# Shaping a nanobody against an MqsR family toxin

A methionine sits on a helix of our target, a type II toxin-antitoxin system MqsR family toxin from Bacillales, with acidic residues on either side of it. The binder is a 114-residue nanobody modelled against this helix and nearby loops.

Target sequence: MMSEDHFVRDRIASFAEVEMLINTARDILHSENYYLEIQRNRRGEDPLDAFSTKNTLLALGFDVDDIAAEIRSLRLSDYVKTTVDLKRPDSPEFWVFEKTIQNRSVYIKFKIRHVKNKKIFCMSFHFPKWPITKKPYA

Starting nanobody: DVQLQESGGGLVQAGGSLRLSCAASGSVSDFLVMGWWRQAPGKEREFVARINFLGKTTLADSVKGRFTISIDSAENTLALQMNRLKPEDTAVYYCFAFLDGQYWGQGTQVTVSS

Here is the predicted structure of the unmutated complex.
């Protein structure tokens, strides 16, 4: 059985890289002219999937400001991994975190895109189907 | 495509000073972070200093009080002023920029003789 991850590469970024990334995201989200984009659902996704970003946000009662607050408060101990799409190797890396929100594990995956304004693209904000067991700086 | 070029490295006596500069192919104000990392022979590359788009600076503990990082908007350069240099500061110094990914210069050698 082939994994959906055959077309991605995971790496563990250094402590200093993750610190810079977290501080940069925090500073963007405290600035006046930021834009936070959220991918709430994926093409062909089961609308009843309890582990989708859309349904996770509904379960938490979260709007975009709540997501921004959770990204703003990320810590090094929340870091899981950095991933790149091998089909789009020139695109920015995604940064993966896990934190406890309302006593539940939440998988957070985002990238920074600074084209004309300060932008964070959150690709995933959902309950994980499987426990996240390794966090390198926890 | 981002291109970074360091200058200002060289040989200096312990206790002396050097000023490194980094020219960028675009405006230095377009980056979210600019900074300096260094690598001594046989060691991993280590963080030295950074300045972000808000003007906030962060320095490694080993260089606080001796090094100053700044952006010269008129010259469109990032600078690192290095004072009271020690032999352990000997390394290749890399200009670094972060926008949506990490961009690196080719490096400039700094050698501090005792």
């Amino acid at each position: 059985m082939m994994s959906e991850d055959h077309f991605v590469r995971d790496r563990i970024a250094s402590f200093a890289e993750v610190e810079m990334l977290i501080n940069t995201a925090r500073d963007i989200l405290h600035s006046e002219n930021y834009y936070l984009e959220i991918q709430r659902n994926r093409r062909g996704e089961d609308p009843l999937d309890a582990f989708s970003t859309k349904n996770t946000l509904l379960a938490l009662g979260f709007d975009v400001d709540d997501i921004a607050a959770e990204i703003r408060s990320l810590r090094l101990s929340d870091y899981v991994k950095t991933t790149v799409d091998l089909k789009r190797p020139d695109s920015p890396e995604f940064w993966v975190f896990e934190k406890t929100i309302q006593n539940r594990s939440v998988y957070i995956k985002f990238k920074i895109r600074h084209v004309k304004n300060k932008k964070i693209f959150c690709m995933s904000f959902h309950f994980p189907k499987w426990p996240i067991t390794k966090k390198p700086y926890a | 495509d981002v291109q970074l070029q360091e200058s200002g490295g060289g040989l200096v006596q312990a206790g002396g000073s050097l000023r490194l500069s980094c020219a960028a192919s675009g405006s230095v104000s377009d980056f979210l972070v600019m900074g300096w990392w260094r690598q001594a022979p046989g060691k991993e590359r280590e963080f030295v200093a950074r300045i972000n788009f808000l003007g906030k600076t962060t320095l490694a503990d080993s260089v606080k009080g001796r090094f100053t990082i700044s952006i010269d908007s008129a010259e469109n350069t990032l600078a690192l002023q290095m004072n009271r240099l020690k032999p352990e500061d000997t390394a290749v110094y890399y200009c670094f920029a972060f926008l949506d990914g990490q961009y690196w210069g080719q490096g400039t050698q700094v050698t501090v003789s005792s």

All structures and outcomes here come from computational prediction rather than measurement, so real binding may differ. Residues are numbered sequentially along each chain, not by an antibody scheme.

That methionine is the target's M20, initially surrounded by the binder's V33, R50, F96 and F98. The binder's CDR2 loop meets target D27, while CDR1 and CDR3 both reach target H114. Each variant makes one or more swaps in the current lead, the best design so far.

Variant 1. F53R versus the starting design: the variant is predicted to bind far more weakly. In CDR2, F53 rests against target D27, I28 and K118, and with arginine there the binder has no reliable modelled position. A flexible, charged side chain probably cannot replace the ring's packing, even with an aspartate nearby.

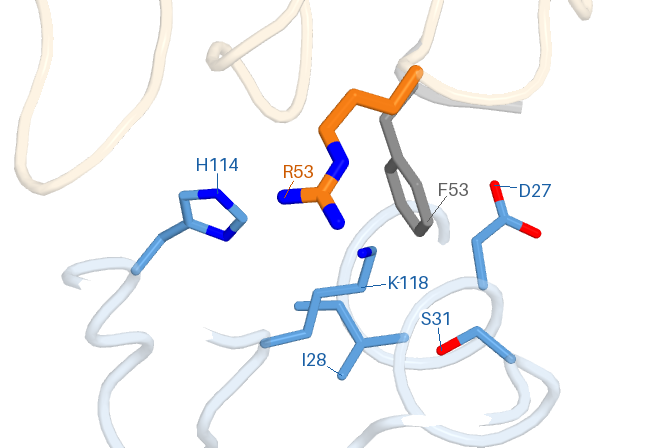
F53R beside target D27, I28 and K118, with the old side chain in gray, the new one in orange and target residues in blue. Each close-up shows one of several predicted models, with close polar atoms joined by dashes; the text goes by what most predictions agree on, which may be fewer bonds.

Variant 2. Carrying D30T+R50D, the binder is expected to attach much less firmly. Its D30 hydrogen-bonds to target H114 through backbone, and its R50 makes a salt bridge with E19 while touching M20. The variant has no convincing pose. An aspartate facing E19 could be repelled, though either swap may contribute.

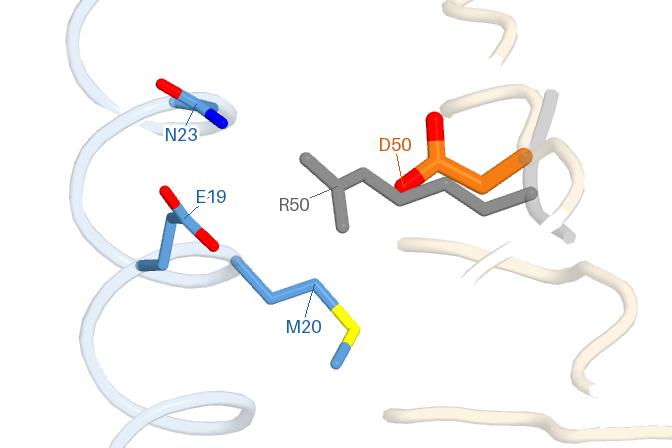
R50D with target E19, M20 and N23.

Variant 3. Provided L32G+F98L is present, the binder's predicted hold loosens sharply. In the lead, L32 lies against target T24 and H114, and F98 against M20. Shrinking both plausibly removes too much nonpolar surface, but the new complex is too uncertain to inspect.

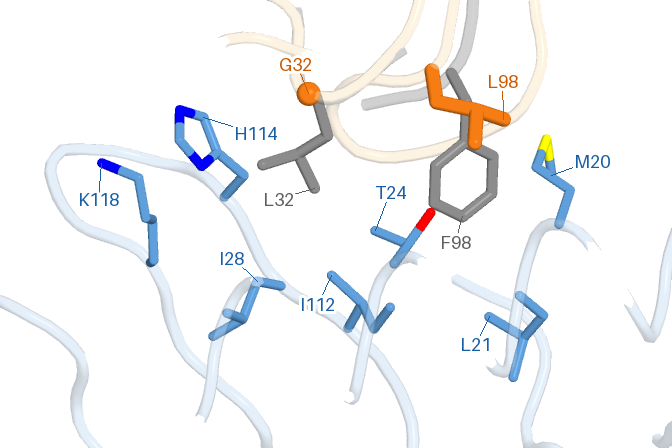
L32G+F98L near target M20, T24 and H114.

Variant 4. Where Q102M is made, computed affinity slips. This CDR3 glutamine hydrogen-bonds to target E17, whereas methionine only leans on it. The binder also shifts, gaining contacts with target I112 and L21 while its F53 leaves D27 and its L99 leaves H114. The new packing apparently does not repay the losses.

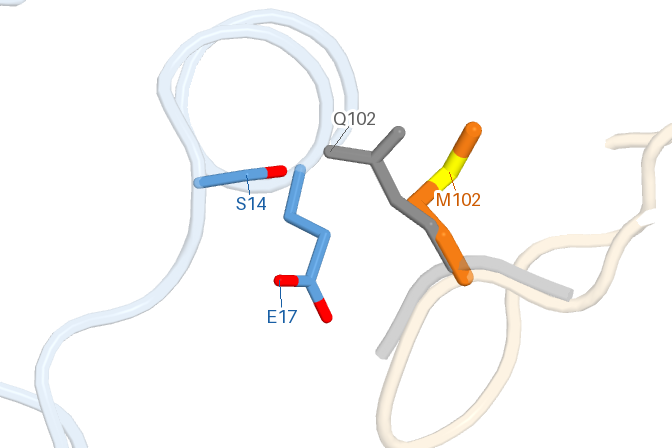
Q102M with target S14 and E17.

Variant 5. It would seem that F53Q+D100F leaves predicted affinity far lower. The binder gives up its ring beside target I28 and its acid beside target P92, and cannot be placed with confidence. The result echoes the earlier loss of F53, but does not separate the two swaps.

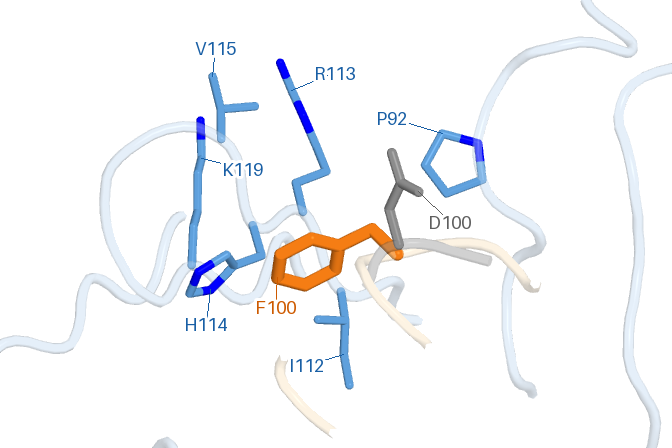
D100F near target P92, R113 and H114.

Variant 6. So, D100E versus the current lead: the variant binds tighter in the model. In CDR3, D100 touches only target P92. Glutamate keeps that contact and reaches R113 and H114, forming a salt bridge with the first and a hydrogen bond to the backbone of the second. One extra carbon seems to bring the charge within range. Although binder D30 loses its bond to H114, D100E is carried forward.

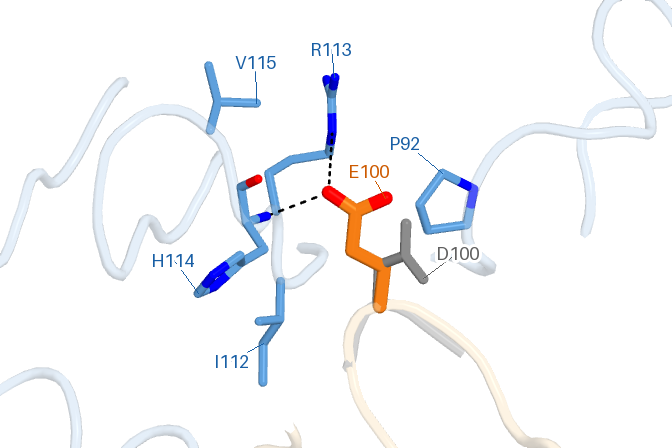
D100E with target P92, R113 and H114.

Variant 7. Carrying T58D+F98Y, the binder is predicted to attach far less firmly. Its position 58, in CDR2, has no lasting target contact before or after. At 98, tyrosine keeps target M20 but loses I112, which phenylalanine touches in this lead. Binder D30 regains its bond to H114, evidently without making up for the added charge or hydroxyl.

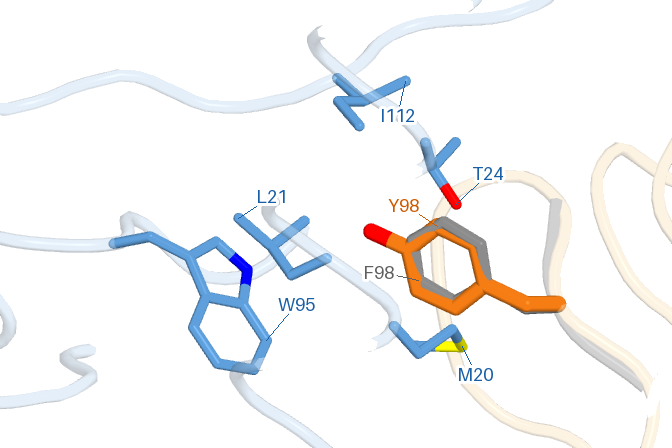
F98Y among target M20, L21 and I112.

Variant 8. With F96Y+F98Y present, the modelled hold loosens greatly. Both CDR3 rings still meet target M20, and Y98 also touches T24 and I112, so the contacts do not explain the drop. One possibility is the cost of burying hydroxyls without good hydrogen-bond partners.

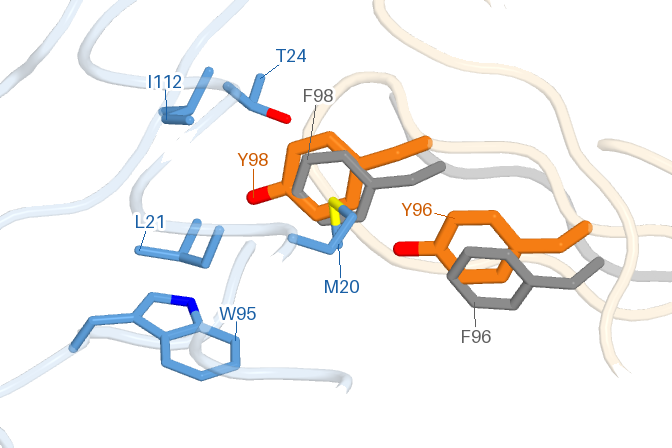
F96Y+F98Y around target M20, T24 and I112.

Variant 9. Where F96Y is made alone, predicted affinity falls, though less than with both tyrosines. Either ring sits against target M20, and binder V33 gains a contact with T24. The extra hydroxyl may fit poorly among its present neighbours.

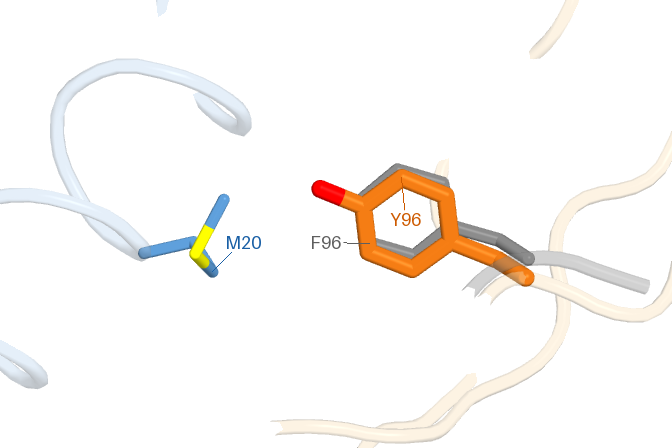
F96Y beside target M20.

Variant 10. It would seem that L54F+F96K leaves computed affinity much lower. Binder L54 touches target D27 and F96 touches M20, but no dependable pose emerges after the swaps. A charged lysine beside the methionine is a likely problem, although the bulkier residue at 54 could also matter.

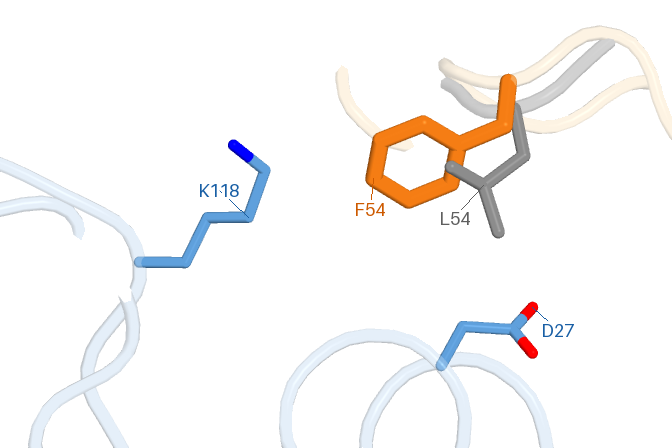
L54F near target D27 and K118.

Variant 11. F98Y+L99Y versus the current lead: the variant is expected to bind far more weakly. Binder Y98 stays on target M20 but drops I112, and Y99 loses the leucine's contact with H114. The larger side chains appear to seat CDR3 less snugly.

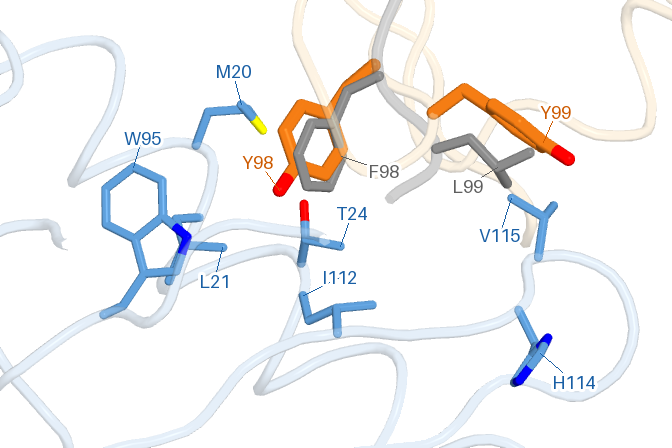
F98Y+L99Y with target M20, I112 and H114.

Variant 12. Carrying F53I, the binder attaches much less firmly in the prediction. No trustworthy arrangement replaces the one with F53 against target D27, I28 and K118. Since isoleucine is also hydrophobic, this position probably depends on the ring's size or flat shape.

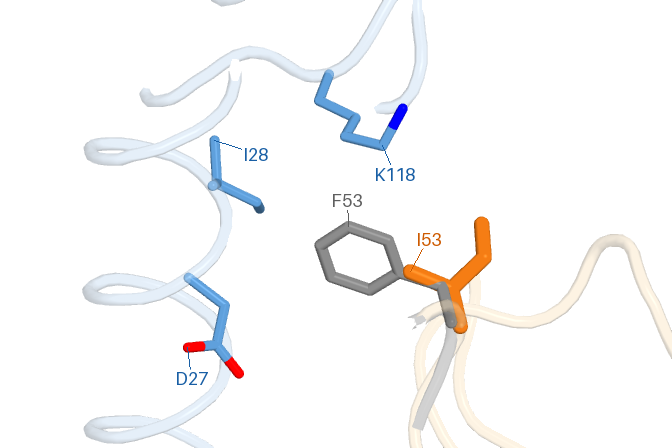
F53I beside target D27, I28 and K118.

Variant 13. Provided F98Y is the only swap, the predicted hold loosens. Tyrosine keeps target M20 and loses I112, suggesting that a hydroxyl suits this nonpolar patch poorly. The drop is smaller than in variants 7, 8 and 11, so T58D, F96Y and L99Y each seem to add a cost alongside it.

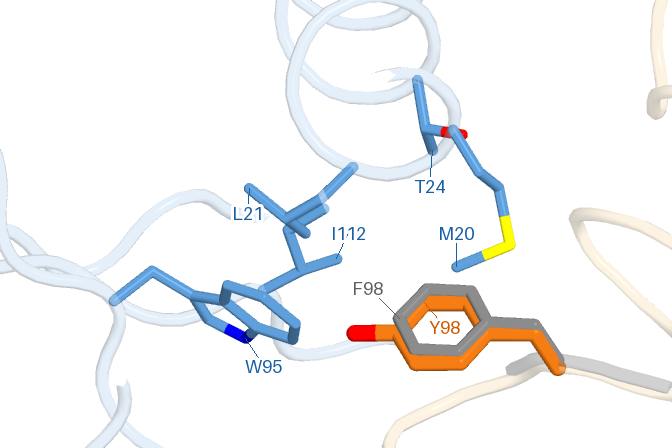
F98Y with target M20, W95 and I112.

Variant 14. Where F98Y+E100S is made, modelled affinity plunges, and the binder's placement becomes uncertain. This is worse than F98Y alone, which points to the serine. Short and neutral, it cannot reproduce the salt bridge from binder E100 to target R113.

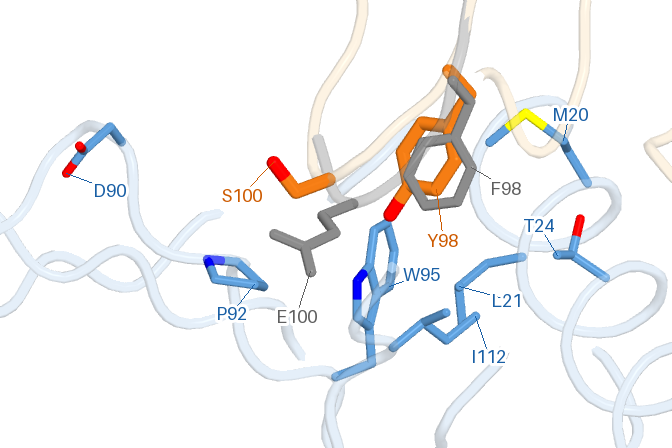
F98Y+E100S near target M20, P92 and I112.

Variant 15. It would seem that F98T leaves predicted affinity far lower. The binder's phenylalanine spans target M20 and I112, while the threonine version finds no clear pose. Threonine is probably too small and polar for this patch.

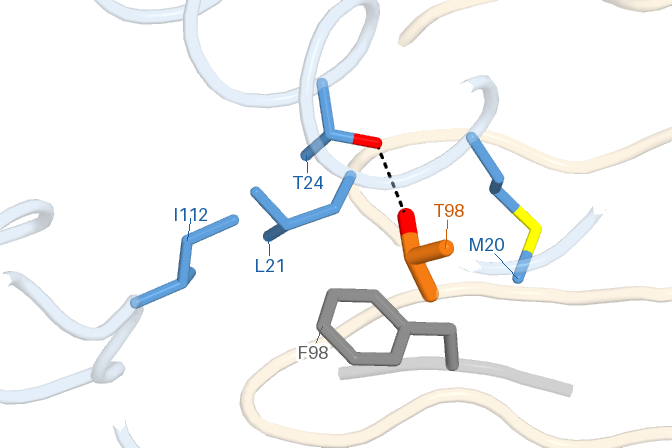
F98T with target M20, T24 and I112.

Variant 16. So, V33A+F96Y versus the current lead: the variant is predicted to bind tighter. In CDR1, alanine gives up valine's contact with target M20 and just grazes T24, while Y96 stays on M20. Binder W37 and E44 gain target F15, and R50 gains N23. Binder L54 and L99 lose their contacts, and Q102 its hydrogen bond to E17.

Because F96Y alone ranks below the same lead, V33A makes the difference here, perhaps by freeing room for the tyrosine. Both swaps are carried forward.

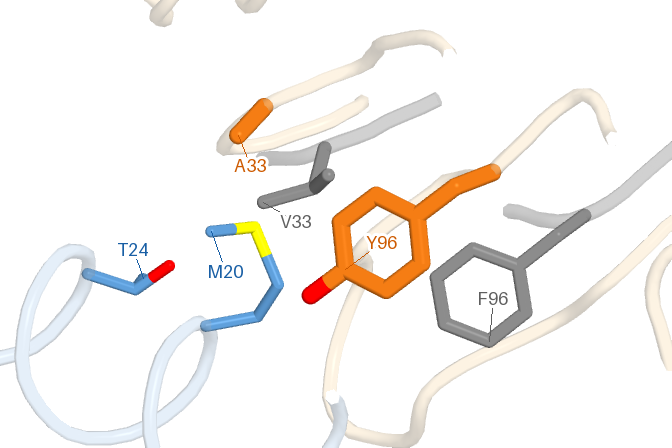
V33A+F96Y beside target M20 and T24.

Variant 17. Carrying L54T+F98I, the binder is expected to attach more firmly. Its L54 only brushes target S31, and threonine has no steady partner. I98 keeps target M20 and T24 but drops L21 and I112, all of which F98 touches in this lead. Binder R50 also loses a hydrogen bond to T24 and a salt bridge with D27. These contacts do not explain the gain, and neither swap can be credited alone. Both join the lead.

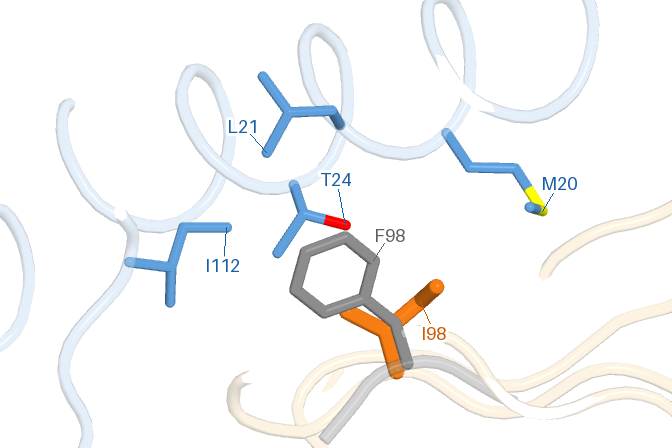
F98I among target M20, L21, T24 and I112.

Variant 18. Provided L32Q+N52D is present, the computed hold loosens drastically, leaving no credible pose. In the lead, L32 rests on target T24 and H114, and N52 hydrogen-bonds to D27. Glutamine makes the first contact polar, and aspartate would set one acid against another, so either could be responsible.

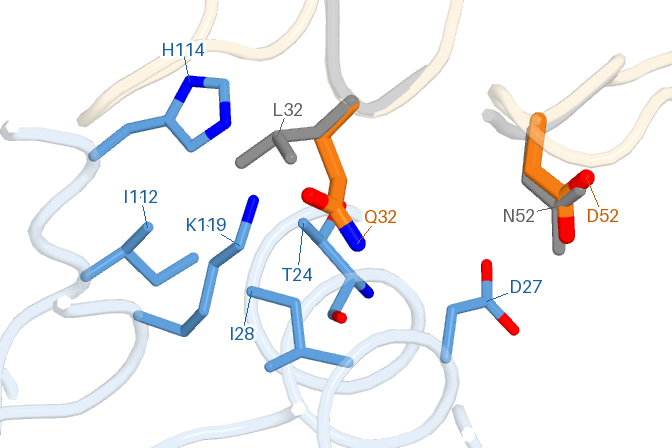
L32Q+N52D near target T24, D27 and H114.

The best design overall is variant 17, which carries V33A+L54T+F96Y+F98I+D100E. It has a confidently modelled interface and is predicted to bind far better than the start.

Final sequence: DVQLQESGGGLVQAGGSLRLSCAASGSVSDFLAMGWWRQAPGKEREFVARINFTGKTTLADSVKGRFTISIDSAENTLALQMNRLKPEDTAVYYCYAILEGQYWGQGTQVTVSS

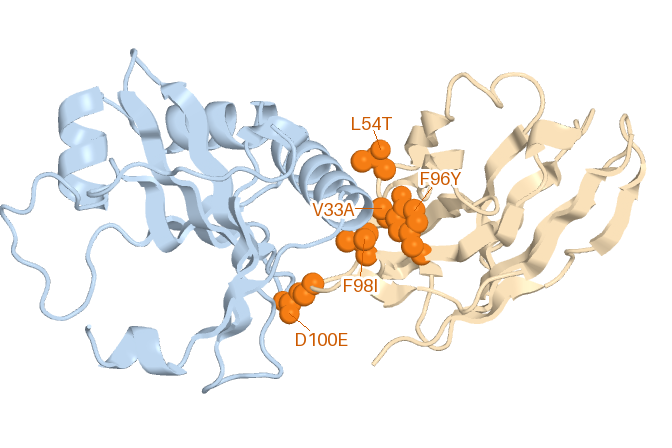
The final complex, with the target in pale blue, the binder in pale orange and side chains that differ from the start as orange spheres.

What does this target want from a binder? The predictions favor a largely nonpolar cover over its M20, supplied by binder W37, Y96, I98 and W104. Position 98 does best with phenylalanine or, in the final combination, isoleucine. Tyrosine at 96 is favored only alongside the small alanine at 33.

Around that core, the predictions favor a glutamate at binder position 100 to reach target R113 and H114, phenylalanine at 53 against D27 and I28, and a hydrogen-bonding glutamine at 102 beside E17. They disfavor tyrosine or threonine at 98 and losing the ring at 53. On the weaker evidence of paired swaps, they also favor keeping the binder's leucines at 32 and 99, and avoiding lysine at 96 or aspartate at 50, 52 and 58.